# Mutating a minibinder against YhjD

The target is YhjD from Bacillales: MSKIPTDIRHLIEQSIYLPMTATVLNKDMNVVKKSPFKLKDPYLHLIEEALKLVQKDLAEVRKELRRQKVKVLKAKQDEAFTTYTFYYNGYEEHHSYFNPRIRNKVNELIEHYLFKTEKKSGIPTS

The starting binder: SAYEREKRRLQEKVDMIIEYLEENPDSPQAKRLARRYLLEFKRAVARFPEVLRRRVARLEELAAQ

Co-folded model of the target and the binder:
Amino acid sequence: MSKIPTDIRHLIEQSIYLPMTATVLNKDMNVVKKSPFKLKDPYLHLIEEALKLVQKDLAEVRKELRRQKVKVLKAKQDEAFTTYTFYYNGYEEHHSYFNPRIRNKVNELIEHYLFKTEKKSGIPTS
Amino acid sequence: SAYEREKRRLQEKVDMIIEYLEENPDSPQAKRLARRYLLEFKRAVARFPEVLRRRVARLEELAAQ
Repeated sequence: MSKIPTDIRHLIEQSIYLPMTATVLNKDMNVVKKSPFKLKDPYLHLIEEALKLVQKDLAEVRKELRRQKVKVLKAKQDEAFTTYTFYYNGYEEHHSYFNPRIRNKVNELIEHYLFKTEKKSGIPTS
Repeated sequence: SAYEREKRRLQEKVDMIIEYLEENPDSPQAKRLARRYLLEFKRAVARFPEVLRRRVARLEELAAQ
């Protein structure tokens, strides 16, 4: 039975996934830079804008976790599971996450931020 | 207690894999990980039969398809 409120747990999970999302976007930007794409700049701009939004949201999440005096540390990782230690309100909790699920969450976030950037830049449909 | 904590830990891990495979039935990576951990879970069934017996059977089914 967790002592961490659901809204705080959500913030903690965002603080885990958003840095991973930023890392993947940076890595993919370098792949696109070195790729044989004929016109690279639109894809690079899309990734750069998505990365800016990720960093903005990550900063907001980290600010709120600091305000709530929450600490998140990676405790252990193997091929299947990554375990974190959460410190909140004097409580210490250990939570394990299935690594393929972590990857899927990061993939969902990448899609979210790429589509979010596209919508802001979108061509009017009506 | 240590017994209850270990029971919960194993149940949660098996459920995470089962849930993932039900949503992603063709994931070769998740199937490999499930098979790797099945031996640990199977050995634990004798200690925690009520929470693991059906879960391990379900995981075995999902990993085999």

All structures and outcomes here are computed predictions rather than measurements, and real binding may differ.

## Step 1: Lys13Glu and Tyr37Asn

Does the Lys13Glu and Tyr37Asn variant hold the target more tightly than the starting binder?

Prediction: Seemingly not; its modelled grip loosens greatly. Originally, Lys13 in the binder's first helix rests against target Phe81, while Tyr37 in its second helix touches target Ala80 and hydrogen-bonds to Asp78. The variant cannot be placed reliably, and neither mutation can be blamed alone. The starting binder remains the template, the best design so far.

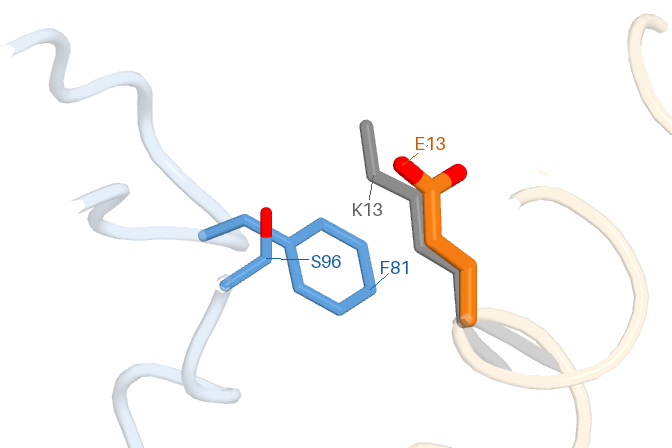
Lys13Glu overlaid on the earlier pose, with the old side chain gray, the new one orange, and target Phe81 and Ser96 blue. Each close-up shows one of several predicted models, with close polar atoms joined by dashes; the text goes by what most predictions agree on, which may be fewer bonds.

## Step 2: Met16Trp and Leu33Ile

Is the Met16Trp and Leu33Ile variant expected to keep, gain or lose binding?

Prediction: Likely to lose binding. In the first helix, Met16 lies against target Phe81, Ser96, Tyr97 and Phe98; tryptophan keeps only Phe98 and adds Arg101. In the second, Ile33 retains leucine's contacts with target Glu79 and Ala80 but loses Phe98 and Pro100. Both replacements are hydrophobic, so shape may be the difficulty. Neither is kept.

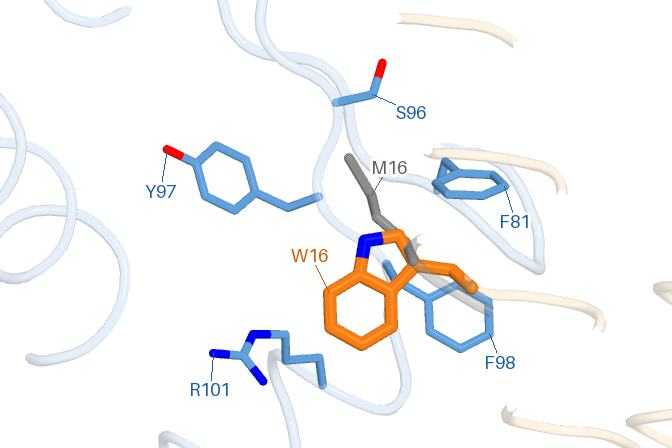
Met16Trp beside target Phe81, Ser96, Tyr97, Phe98 and Arg101.

## Step 3: Ser27Asp and Tyr37Gln

What is your verdict on Ser27Asp with Tyr37Gln: a help, a hindrance, or neither?

Prediction: A help. Ser27, in the binder's loop, has no lasting partner, whereas the negatively charged aspartate forms a salt bridge with target Arg103. Gln37 gives up tyrosine's hydrogen bond to target Asp78 but lies against both Ala80 and Phe81. The new charge pair plausibly contributes, though its effect is not isolated. Both mutations enter the template.

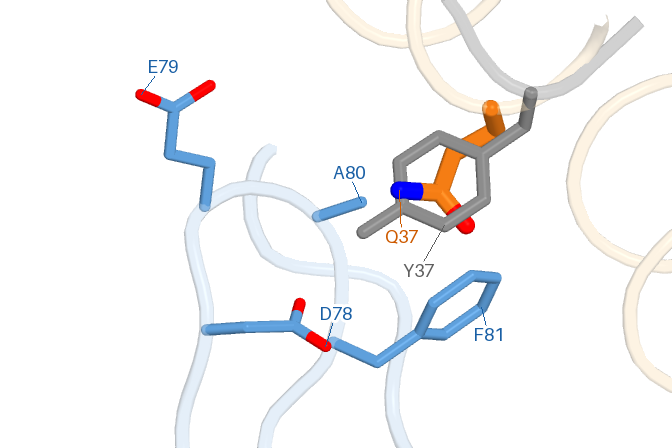
Tyr37Gln beside target Asp78, Glu79, Ala80 and Phe81.

## Step 4: Ile17Asp

Rank Ile17Asp against the template: which is expected to bind more strongly?

Prediction: The template, by a wide margin. Ile17, in the first helix, nestles against target Phe81 and Phe98, while aspartate reaches only Phe98. Placing a charge beside these nonpolar rings probably costs it favorable contact with water and offers little in return. Ile17 stays.

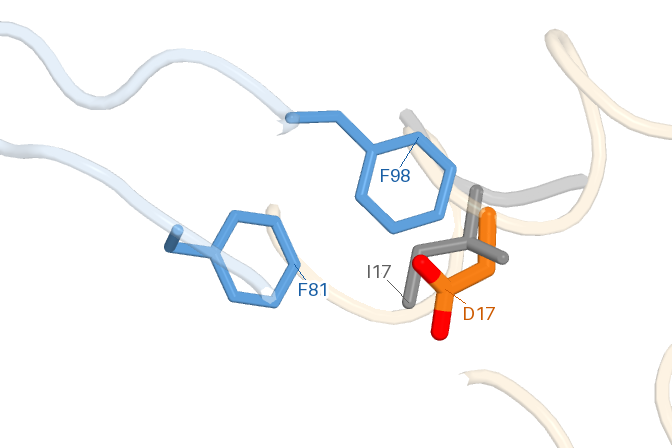
Ile17Asp beside target Phe81 and Phe98.

## Step 5: Gln29Arg and Phe41Thr

What happens to binding with Gln29Arg and Phe41Thr?

Prediction: It likely goes down. Both sit in the second helix. Gln29 hydrogen-bonds to target Arg103; arginine instead leans on Pro100 and Arg103, bringing two positive charges together. Thr41 loses phenylalanine's glancing contact with target Phe81, and binder Gln37 parts from target Ala80 and Phe81. Repulsion, lost packing or both could be responsible. The template is unchanged.

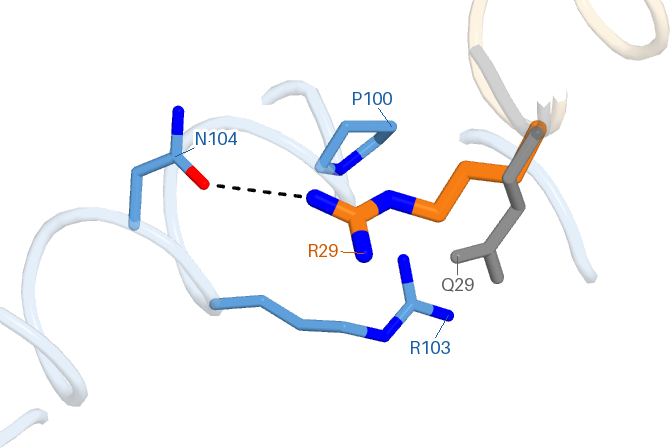
Gln29Arg beside target Pro100, Arg103 and Asn104.

## Step 6: Ile17Val

Does the Ile17Val variant hold the target more tightly?

Prediction: Seemingly not; its modelled grip stays similar. Valine is one carbon smaller yet still meets target Phe81 and Phe98, suggesting that a slightly shorter hydrophobic side chain can do the same job. The template keeps isoleucine.

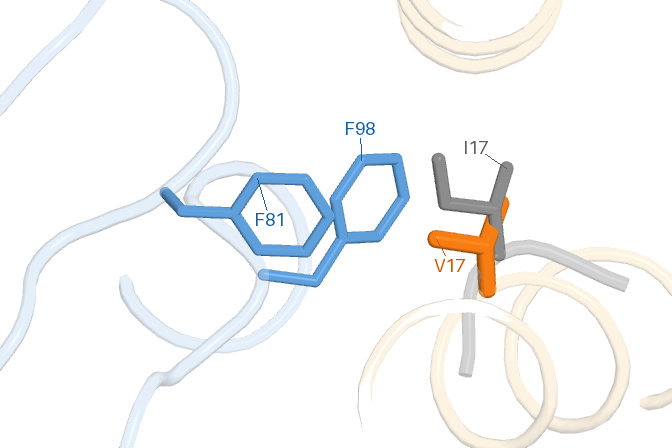
Ile17Val with target Phe81 and Phe98.

## Step 7: Glu40Gly

Would you expect Glu40Gly to keep, gain or lose binding?

Prediction: Likely to gain binding. Neither residue at this second-helix position makes lasting contact with the target. Nearby, binder Gln37 gains a hydrogen bond to target Glu79 and loses touch with Phe81. These contacts do not clearly explain the gain, and glycine usually makes helices less stable. Gly40 is carried forward.

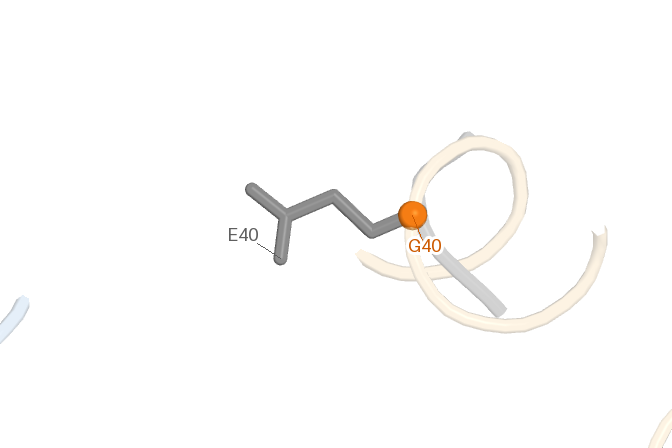
Glu40Gly, with no target residue near enough to draw.

## Step 8: Tyr20Asn and Leu33Asn

Are Tyr20Asn and Leu33Asn together a help, a hindrance, or neither?

Prediction: A severe hindrance. Tyr20, in the first helix, spreads across target Phe98, Pro100, Arg101 and Asn104, hydrogen-bonding to the last. Binder Leu33 meets target Glu79 and Pro100. With small, polar asparagines in both places, no reliable bound arrangement emerges, probably because both helices lose nonpolar surface. Both mutations are dropped.

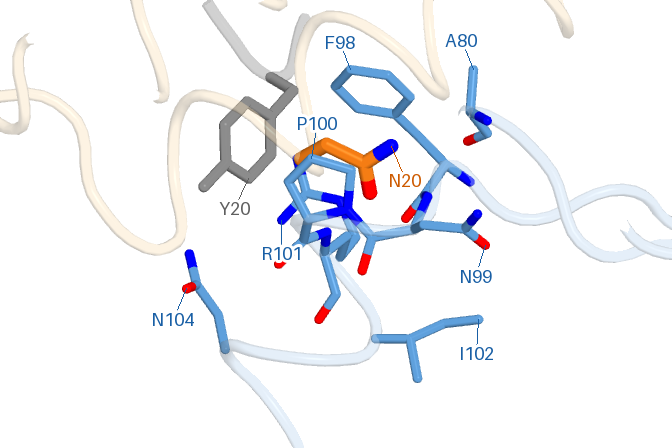
Tyr20Asn overlaid on the earlier pose, near target Phe98, Pro100, Arg101 and Asn104.

## Step 9: Leu33Asp

Which should bind more strongly, Leu33Asp or the template?

Prediction: The template, by far. Where leucine sits against target Glu79 and Pro100, aspartate only grazes them and Phe98. Binder Gln37 also loses its hydrogen bond to target Glu79. A short, negative side chain seems ill suited to a nonpolar patch bordered by another acid. Leu33 stays.

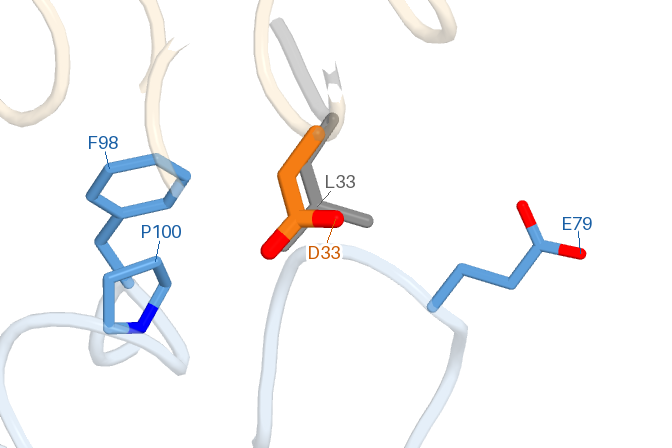
Leu33Asp beside target Glu79, Phe98 and Pro100.

## Step 10: Tyr20Ile and Arg36Lys

What happens to binding in the Tyr20Ile and Arg36Lys variant?

Prediction: It likely goes down. Ile20 keeps target Phe98 and Arg101 but misses Pro100 and Asn104, and the salt bridge to Arg101 passes from binder Glu23 to Glu19. In the second helix, Lys36 preserves arginine's salt bridge with target Glu79. The missing ring is therefore the likelier cause, though it is not tested alone. Neither mutation is kept.

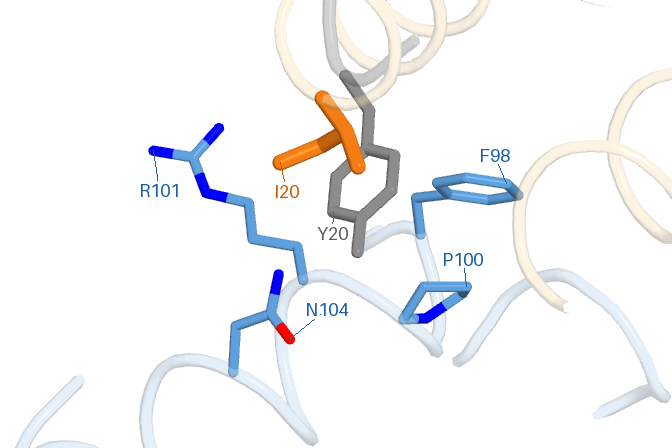
Tyr20Ile beside target Phe98, Pro100, Arg101 and Asn104.

## Step 11: Ile17Phe and Tyr20Trp

Does the Ile17Phe and Tyr20Trp variant hold on more tightly?

Prediction: Seemingly not; its modelled grip loosens. Phe17 adds target Ala80 to isoleucine's partners, and Trp20 keeps tyrosine's neighbors without its hydrogen bond. However, binder Ala30 and Leu33 lose target Pro100, and binder Gln29 loses its bond to target Arg103. The bulkier pair may prop the second helix away. The template stands.

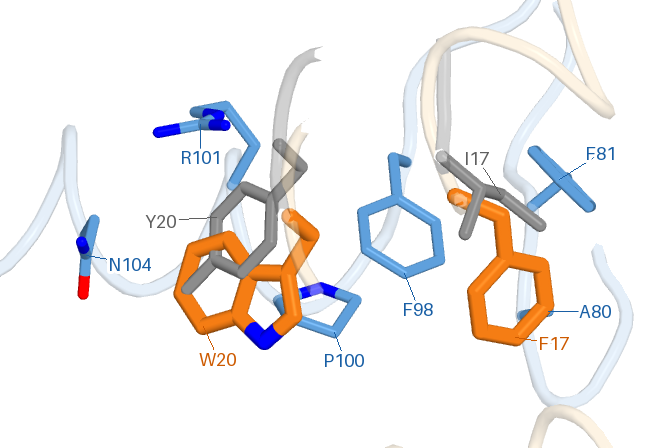
Tyr20Trp and Ile17Phe with target Ala80, Phe81, Phe98, Pro100, Arg101 and Asn104.

## Step 12: Lys13Glu

Is Lys13Glu alone expected to keep, gain or lose binding?

Prediction: Likely to keep it. Glutamate still rests on target Phe81 and removes a positive charge near target Lys76, while binder Gln37 loses its bond to target Glu79. This tolerance points toward Tyr37Asn, or the combination, as the trouble in step 1, although the template has since changed. Lys13 stays.

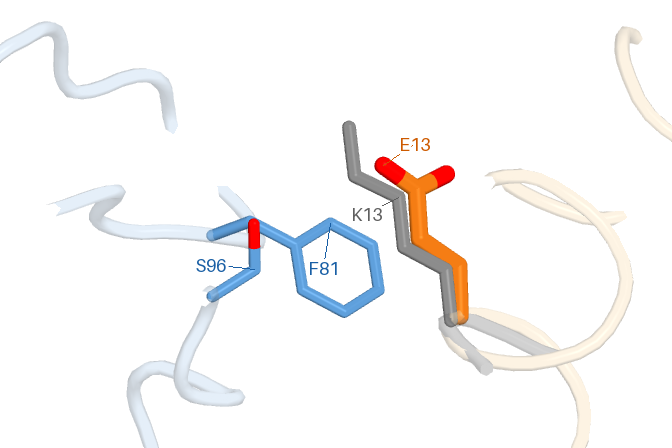
Lys13Glu beside target Phe81 and Ser96.

## Step 13: Tyr20Phe

What is your verdict on Tyr20Phe: a help, a hindrance, or neither?

Prediction: A help. Removing the hydroxyl ends the hydrogen bond to target Asn104, but the ring still covers Phe98, Pro100, Arg101 and Asn104. Binder Ala30 and Gln37 also regain target Phe98 and Phe81, respectively. The ring's fit appears to matter more than the hydrogen bond. Phe20 joins the template.

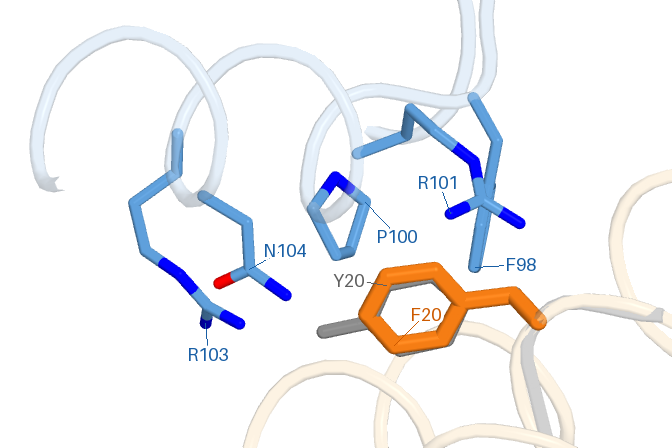
Tyr20Phe beside target Phe98, Pro100, Arg101, Arg103 and Asn104.

## Step 14: Ile17Met

Rank Ile17Met against the template: which should bind more strongly?

Prediction: Neither; they look equivalent. Flexible, nonpolar methionine reaches target Phe81 and Phe98 as isoleucine does. Together with valine, this suggests that moderate size and hydrophobicity count for more here than exact shape. Ile17 is retained.

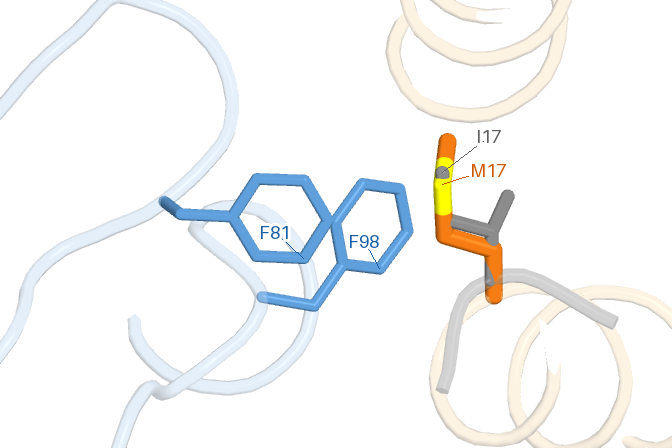
Ile17Met next to target Phe81 and Phe98.

## Step 15: Met16Ala and Arg36Tyr

What happens to binding with Met16Ala and Arg36Tyr?

Prediction: It likely goes up. Met16 lies against target Phe81 and Ser96, whereas alanine merely brushes Phe81 and Phe98. Tyr36 forfeits the salt bridge to target Glu79 and finds no stable partner. However, binder Glu12 now hydrogen-bonds to target His95 and the backbone of Ser96. The smaller alanine may let the first helix settle against that strand, but neither mutation can be credited alone. Both are carried forward.

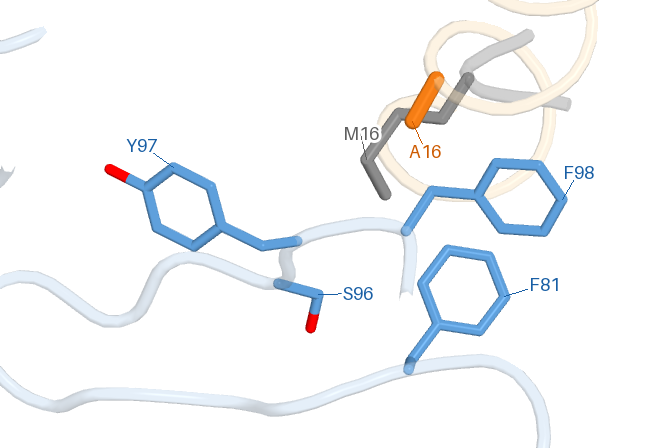
Met16Ala beside target Phe81, Ser96, Tyr97 and Phe98.

## Step 16: Phe20Ser and Glu23Ser

Does the Phe20Ser and Glu23Ser variant hold the target more tightly?

Prediction: Seemingly not; its modelled grip loosens drastically. In the template's first helix, Phe20 covers the patch around target Pro100, and Glu23 forms a salt bridge with target Arg101. The variant has no dependable placement, presumably because serines supply neither the broad surface nor the charge. Both mutations are discarded.

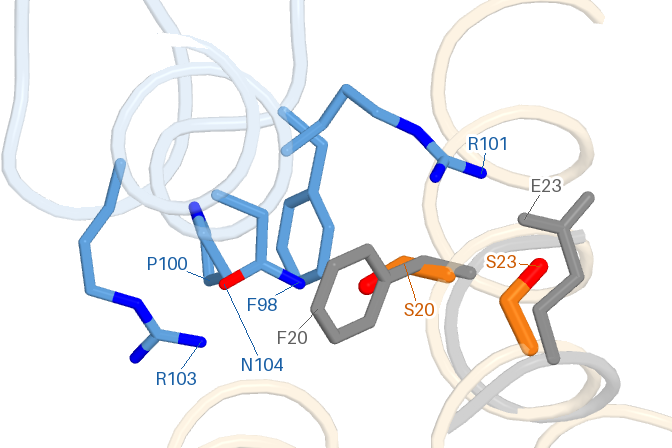
Phe20Ser and Glu23Ser overlaid on the earlier pose, near target Phe98, Pro100, Arg101 and Asn104.

## Step 17: Ile17Trp

Would you expect Ile17Trp to keep, gain or lose binding?

Prediction: Likely to lose a great deal. The binder shifts, with tryptophan meeting target Phe98 and Pro100 where isoleucine meets Phe81 and Phe98. Binder Glu12 loses its hydrogen bonds to target His95 and Ser96. The double ring seems too large for the original fit. Ile17 stays.

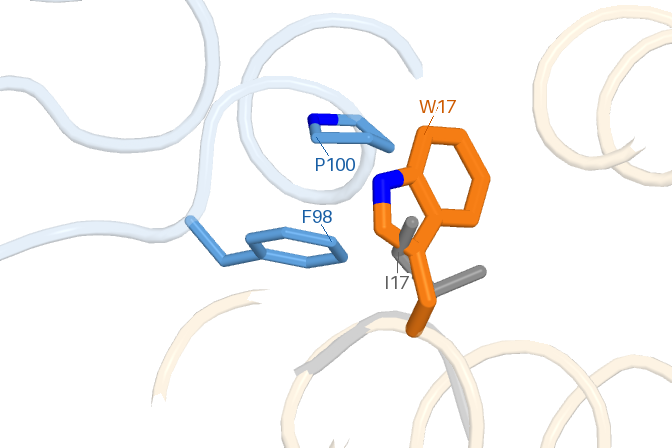
Ile17Trp near target Phe98 and Pro100, with the old binder overlaid on the new pose.

## What YhjD wants from a binder

The best design carries Met16Ala, Tyr20Phe, Ser27Asp, Arg36Tyr, Tyr37Gln and Glu40Gly, and is predicted to bind far better than the starting binder, with a confidently modelled interface.

Its sequence: SAYEREKRRLQEKVDAIIEFLEENPDDPQAKRLARYQLLGFKRAVARFPEVLRRRVARLEELAAQ

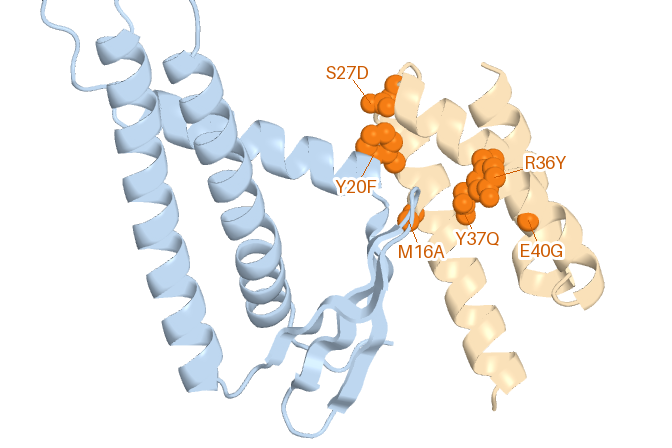
The final complex, with the target pale blue, the binder pale orange and side chains that differ from the start as orange spheres.

The predictions favor a hydrophobic center fitted to target Phe81, Phe98 and Pro100. On the binder, that means a medium-sized nonpolar residue at 17 (isoleucine, valine or methionine), phenylalanine in preference to tyrosine at 20, and leucine at 33, with Lys13, Ala30 and Gln37 packing alongside.

Around this center, the favored design offers polar partners: Glu12 for target His95 and Ser96, Glu23 for target Arg101, and Asp27 and Gln29 for target Arg103. Ala16 and Tyr36 are supported only as a pair, as are Asp27 and Gln37, while Gly40 is favored for unclear reasons.

The predictions argue against aspartate at binder positions 17 and 33 and tryptophan at 17. Less certainly, since these mutations come paired with others, they also disfavor small polar residues, isoleucine or tryptophan at 20, and a positive charge at 29 facing target Arg103.